# A minibinder along a strand of a Vibrionaceae chitinase

The target was a chitinase from the Vibrionaceae, an enzyme that cleaves chitin, although this sequence may represent just one domain. Its site comprised a beta strand near the N-terminus, neighbouring loops and several acidic side chains.

Target sequence: MKVFEQSAVKHKLIGYWHNFVNGAGCPIPLSEMSKAWDIIDIAFAENDRNSDGTVHFNLYSGDIYSDCPALDPQKFKQDMAALQAEGKVFVLSLGGAEGTITLNTDTDEANFVSSLTDIVKEWGFDGLDIDLESGSNLLHGTQIQARLPGALKKIEANMGGDMYLTMAPEHPYVHGGMIAYSGIWGHTFR

Starting binder, 65 residues: SEREAVAIARTIFLEPGLAELEATIYYRDDRGRLRVRIARVPYRTREEANAATVAIRRVFDEVAA

Folding the sequences together gives this model.
Amino acid sequence: MKVFEQSAVKHKLIGYWHNFVNGAGCPIPLSEMSKAWDIIDIAFAENDRNSDGTVHFNLYSGDIYSDCPALDPQKFKQDMAALQAEGKVFVLSLGGAEGTITLNTDTDEANFVSSLTDIVKEWGFDGLDIDLESGSNLLHGTQIQARLPGALKKIEANMGGDMYLTMAPEHPYVHGGMIAYSGIWGHTFR
Amino acid sequence: SEREAVAIARTIFLEPGLAELEATIYYRDDRGRLRVRIARVPYRTREEANAATVAIRRVFDEVAA
Repeated sequence: MKVFEQSAVKHKLIGYWHNFVNGAGCPIPLSEMSKAWDIIDIAFAENDRNSDGTVHFNLYSGDIYSDCPALDPQKFKQDMAALQAEGKVFVLSLGGAEGTITLNTDTDEANFVSSLTDIVKEWGFDGLDIDLESGSNLLHGTQIQARLPGALKKIEANMGGDMYLTMAPEHPYVHGGMIAYSGIWGHTFR
Repeated sequence: SEREAVAIARTIFLEPGLAELEATIYYRDDRGRLRVRIARVPYRTREEANAATVAIRRVFDEVAA
């Protein structure tokens, strides 16, 4: 099914939900999130700096540096399903620390496709968000520019052909290199 | 009829006890040109963050009308 539409984006407010602690506060239960958002970008999928393409997602489970409560995975999934039933869309954002996702080999690409497929199915996300700004790898030094469009199509096919894909329009790196996903508005609907 | 528009908002940490909700609003004007508007609403508490989200929604709805 369709992943992008050139001019189909209409009146969608996209917000980031943070799966980490920072100066702005703790990760919050989805039940406490404002209902004013249309699309929620779950920030972020994680990868190691020199990873083999494999991506992880681990819901915030607490840390030794803060008093922030751990989130419960079962409650998170239940709350997300309830919000999806109200028409909200949840996408997992690829962009984490440094954002140095490299897809330099066929093996890297296969691991990327397999791991993200498993994550999206396990958690019930509606799709993915591309936010690789911090890594700046879309244009230089890797094969991600050549491999990412095909990898995303494979993930979409694994999900039955209906997957949301968002990215910011007019992002400098998208304009400079990523032709297949240069859609004006950076999101899709099923 | 509504404009083609999308807004993407992020929380920006400013300093201890202060953050802002920054929305980048992409829309097409009456001549079909892509335009960008940025809205920023500072907040200190979770209650204020929720109010900031509503404020951003209102600005976005007005721009996209």

All structures and changes in binding were computed, and none was measured. Each design was built on the best so far, called the parent.

## The paired strand and the helix

It would seem that R10K+F60E left predicted affinity far lower. Binder K10 kept arginine's salt bridges to target D131 and E133 but lost its hydrogen bond to Y16. On the helix, F60 had covered target H11, K12 and L13, whereas E60 gave up L13 and hydrogen-bonded to the K12 backbone. Placing a charge beside leucine may have been costly.

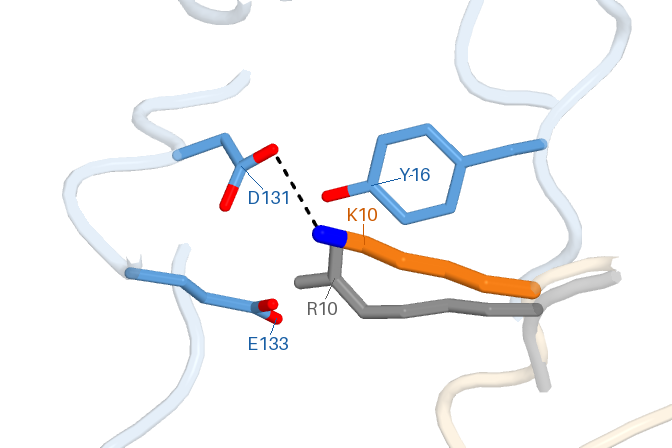
R10K beside target Y16, D131 and E133, with the old side chain gray, the new one orange and the target blue. Throughout, dashed lines are the polar contacts of just the one model drawn; the discussion ignores those that don't recur across predictions.

With A7S+Y26H in place, modelled binding was much weaker than the parent's. Binder A7 had paired its backbone with target K12 and I14, while Y26, on the second strand, rested on target P169 and W185. Both replacements were more polar, but without a reliable pose the cause remained unclear.

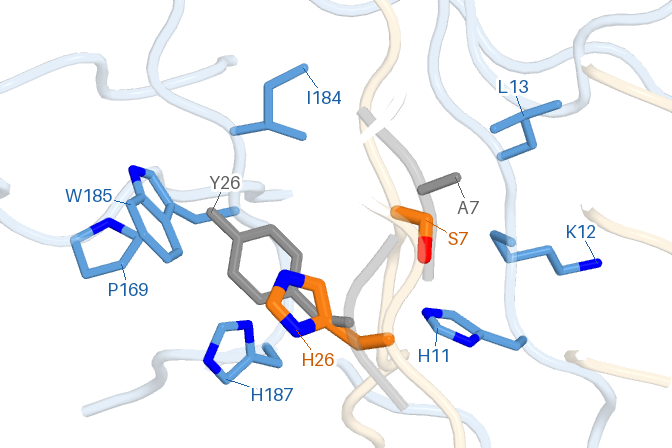
A7S+Y26H near target K12, L13, P169 and W185.

According to the prediction, A7Q+Y27F made the binder far worse at holding the target, and again it could not be placed with confidence. Binder Y27 had only grazed target W185, so suspicion fell on glutamine crowding the paired strands.

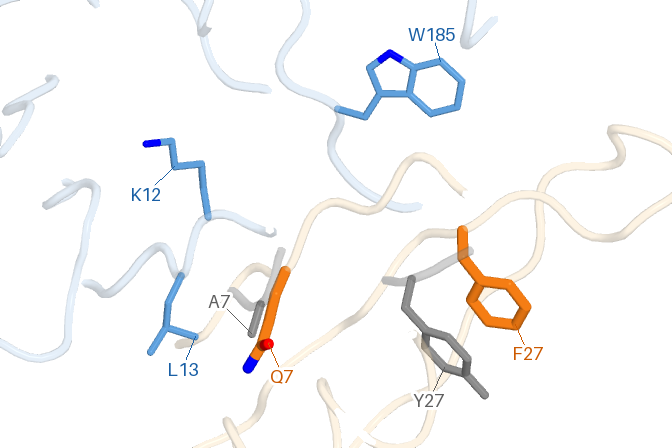
A7Q+Y27F near target K12, L13 and W185.

Next came I8F+R10K, which enhanced predicted binding. Binder I8 had lain against target I14, Y16 and A168; F8 kept these and reached T166 and M167, plausibly filling the hollow better. K10 again retained both salt bridges without the Y16 hydrogen bond, suggesting that F60E had caused the earlier loss. This design became the parent.

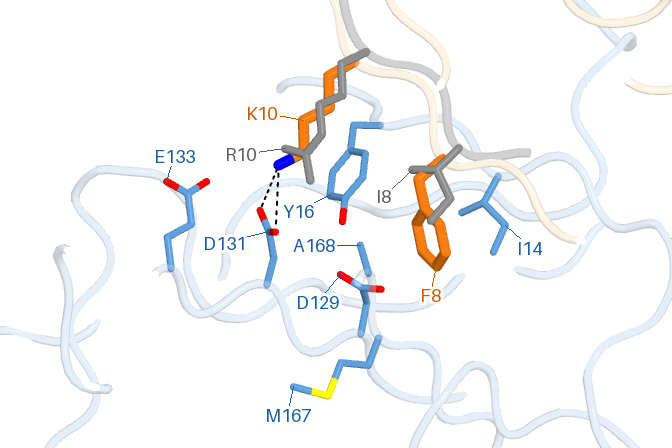
I8F+R10K among target I14, Y16, D131, E133, M167 and A168.

F60M+D61A appeared to leave computed affinity far lower. Binder M60 still touched target K12 and L13 but no longer H11, and A61 could not make aspartate's hydrogen bond to that histidine. Binder A5 and A64 lost their contacts with it too, so the helix end had probably loosened.

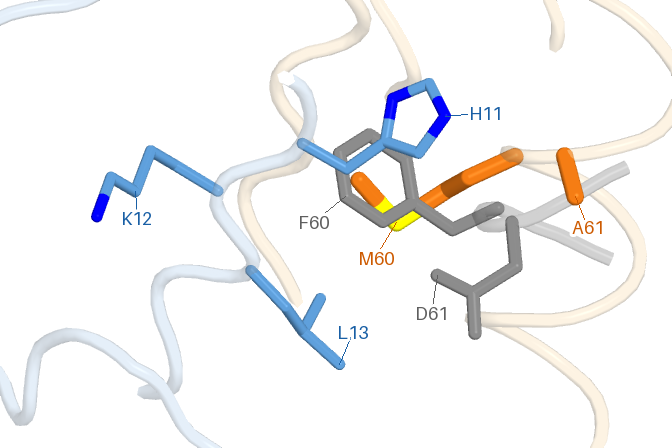
F60M+D61A beside target H11, K12 and L13.

## The second strand and the helix end

With Y26I, predicted binding was weaker than the parent's. Binder Y26 had both leaned on target P169 and hydrogen-bonded to its backbone. Isoleucine, shorter and without a hydroxyl, kept only the packing, which probably explained the cost.

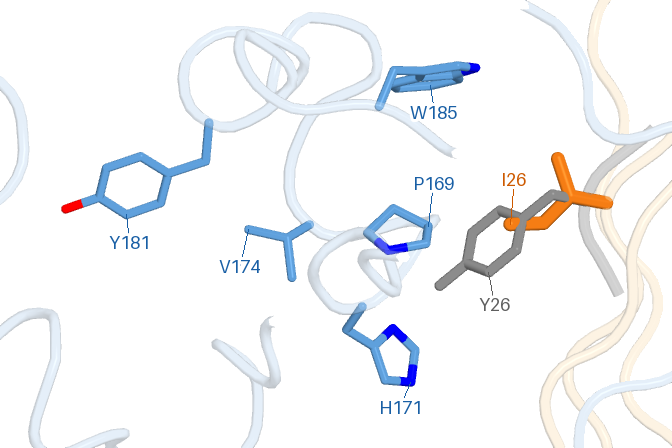
Y26I near target P169 and W185.

According to the prediction, F60L+A64Y made the binder better at holding the target. Binder L60 retained target H11 and L13 while releasing K12, and Y64, just past the helix, offered H11 a ring in place of a methyl group. Binder A5 also settled against H11. Closer packing around the histidine may have helped, though neither change was tested alone. Both were carried forward.

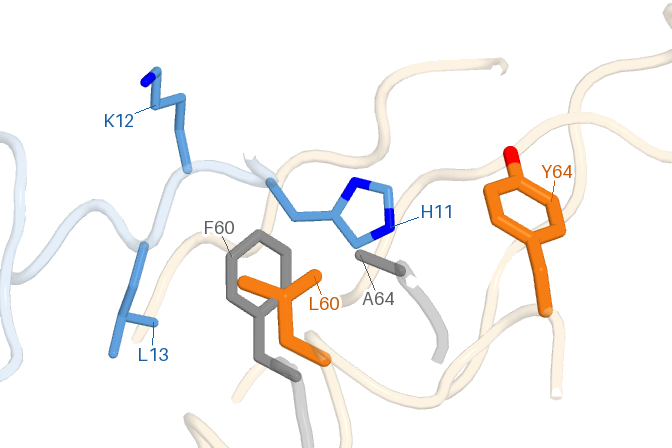
F60L+A64Y beside target H11, K12 and L13.

## The strand and its flanking charges

A7G+F8N sharply diminished modelled binding. Binder G7 preserved the backbone bonds to target K12 and I14, but N8 only brushed I14 and Y16, abandoning M167 and A168, and the pose shifted. A small polar group presumably filled the hollow poorly, and glycine may have made the strand too flexible.

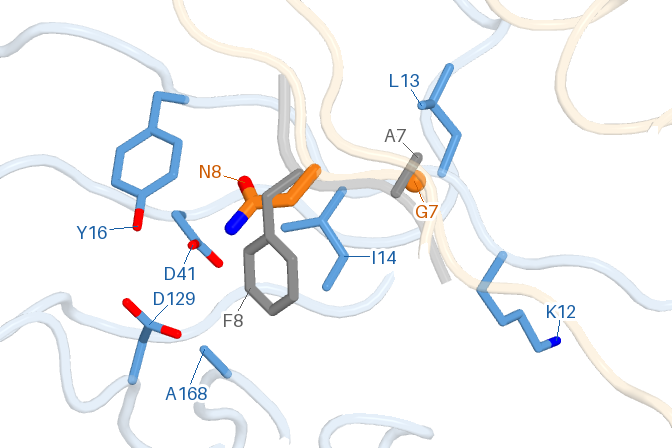
A7G+F8N near target K12, I14, Y16 and A168.

It would seem that R3Q+R57L left predicted affinity much lower. Binder position 3 hardly met the target in either form. R57, however, had reached from the helix to form a salt bridge with target D38 and a hydrogen bond to the H11 backbone, while lying on L13 and A36. Leucine kept only L13, making the lost polar contacts the likelier cause.

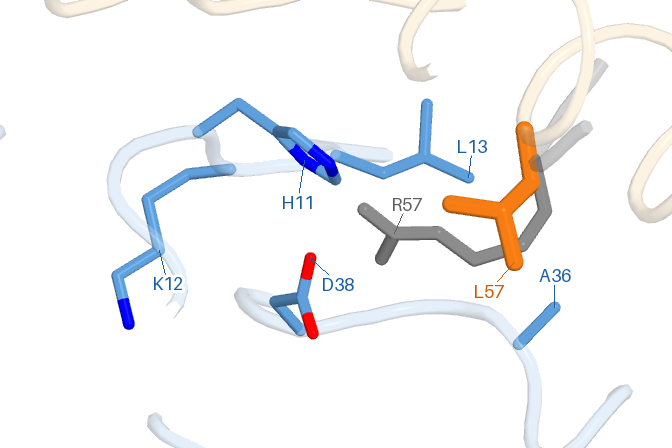
R57L among target H11, L13, A36 and D38.

With E4K+F8Y in place, computed binding was weaker than the parent's. Binder E4 had rested on target V9 and W185, whereas K4 made only glancing contacts, including one with the like-charged target K10. Y8 kept phenylalanine's contacts and added a hydrogen bond to the target M167 backbone. Either the charge reversal or the cost of burying a hydroxyl could have outweighed that bond.

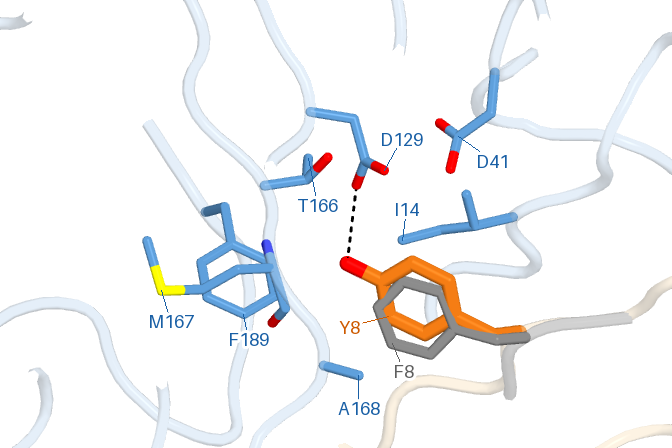
F8Y near target I14, T166, M167 and A168.

## The rim and the helix face

The prediction for E2V+D61K was a binder far worse at holding the target. Binder E2 had skimmed target V9, and V2 made no lasting contact. K61 lay against target H11, which D61 now scarcely touched, while binder A5 lost its hold on that histidine. Lysine may have disturbed this corner, though the contacts hardly explained so large a drop.

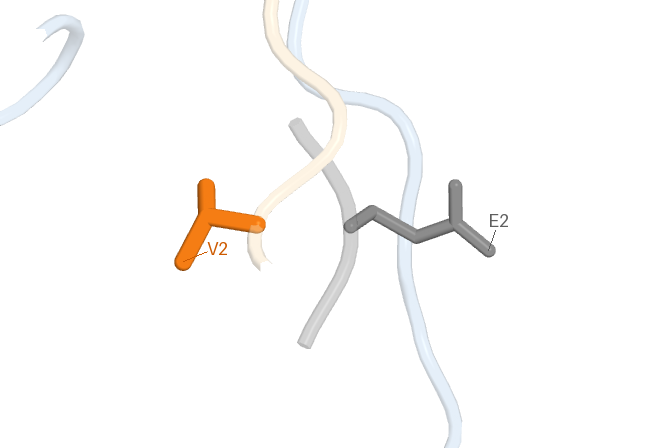
E2V, with the old binder laid onto the new pose and no target residue close enough to draw.

R46F+V63E greatly diminished predicted binding. On the helix, F46 kept arginine's contact with target I28 and added E32, while binder E63 lost valine's faint touch on target H11. Removing a positive charge near E32 may have hurt, and binder F8 also slipped away from target M167.

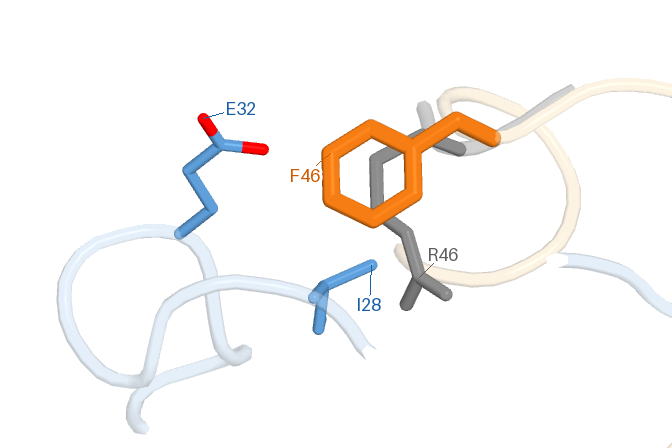
R46F beside target I28 and E32.

F13P seemed to leave computed affinity higher. At the far end of the binder's first strand, F13 had touched target G23; proline contacted both G23 and A24. Binder T11 also reached A24, and E4 gained a salt bridge to target K12. The compact, rigid ring probably seated the strand better against this loop. This design became the parent.

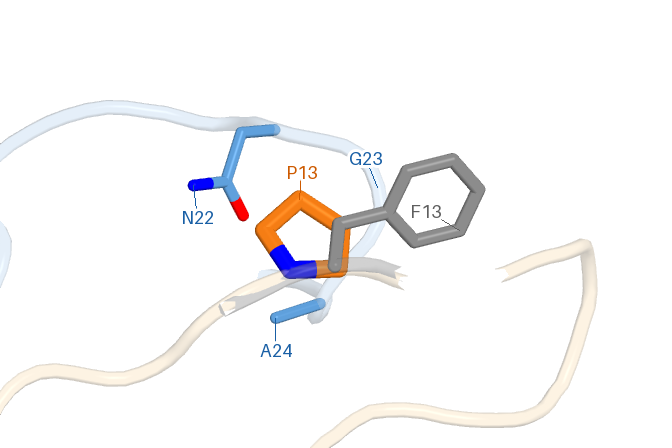
F13P against target N22, G23 and A24.

With R57G alone, modelled binding was far weaker than the parent's. Glycine barely reached target H11 and L13, losing the D38 salt bridge, the backbone hydrogen bond and the A36 contact. It may also have destabilized the helix, but together with the leucine design it pointed to arginine's reach and charge.

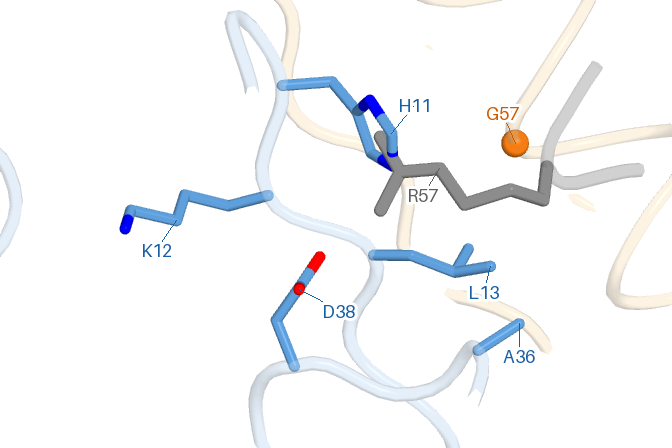
R57G among target H11, L13, A36 and D38.

## The N-terminal loop and strand

According to the prediction, E2D made the binder no better or worse at holding the target. The shorter side chain lost glutamate's contact with target V9, which apparently contributed little, and the parent was kept.

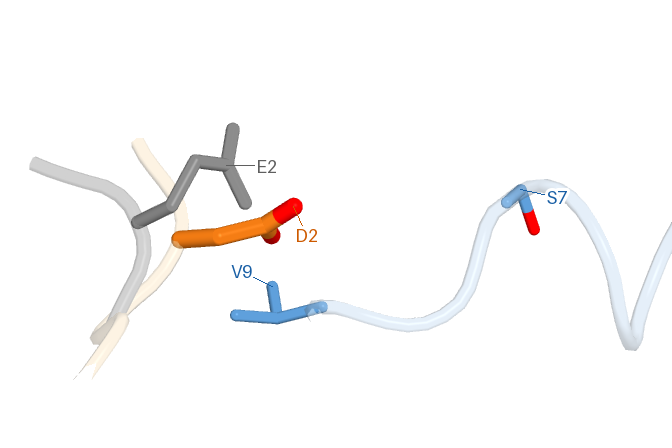
E2D near target S7 and V9.

A7R+A9I severely diminished predicted binding. Both binder alanines had made backbone bonds along the target strand, A7 with K12 and I14, and A9 with I14 and Y16. Bulkier side chains may have obstructed that pairing, but no dependable pose emerged to show it.

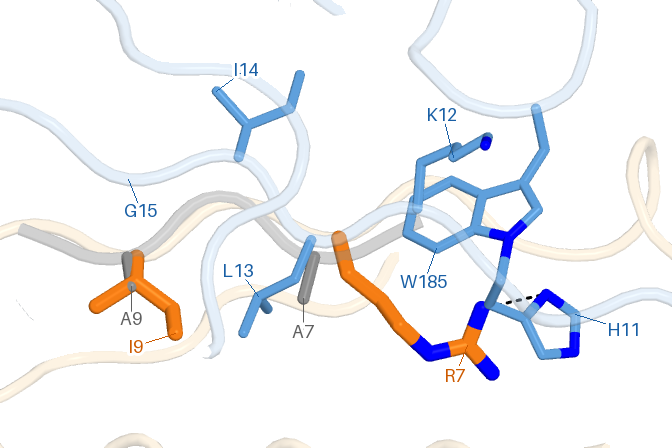
A7R+A9I along target K12, L13, I14 and G15.

## What the target wants

The best design carried I8F+R10K+F13P+F60L+A64Y. Its interface was modelled with confidence, and its predicted binding was far better than the starting binder's.

Final sequence: SEREAVAFAKTIPLEPGLAELEATIYYRDDRGRLRVRIARVPYRTREEANAATVAIRRVLDEVYA

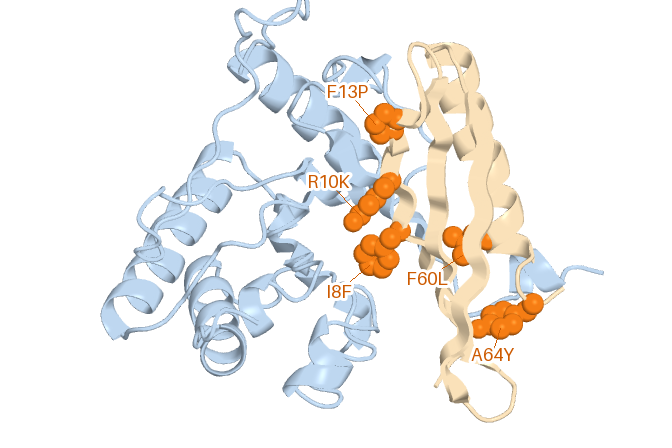
The final complex, with the target pale blue, the binder pale orange and side chains that differ from the start as orange spheres.

The predictions favored a binder strand paired with target K12 to Y16 through positions 5, 7 and 9. Alanine looked safest at 7 and 9, since every design replacing either fared much worse, although always with a second change. Along that strand they favored phenylalanine at 8 for the hollow around target I14, Y16 and A168, a positive charge at 10 for target D131 and E133, and proline at 13 against target G23 and A24.

Elsewhere on the binder, they favored tyrosine over isoleucine at 26 beside target P169, and arginine at 57 to reach target D38. Leucine at 60, covering target H11 and L13, did well together with tyrosine at 64. Position 2 accepted either acidic residue.

The clearest thing to avoid was losing binder R57. Evidence from paired changes also argued against polar groups at 8, glutamate or methionine at 60, lysine at 4, and replacing binder R46 or D61.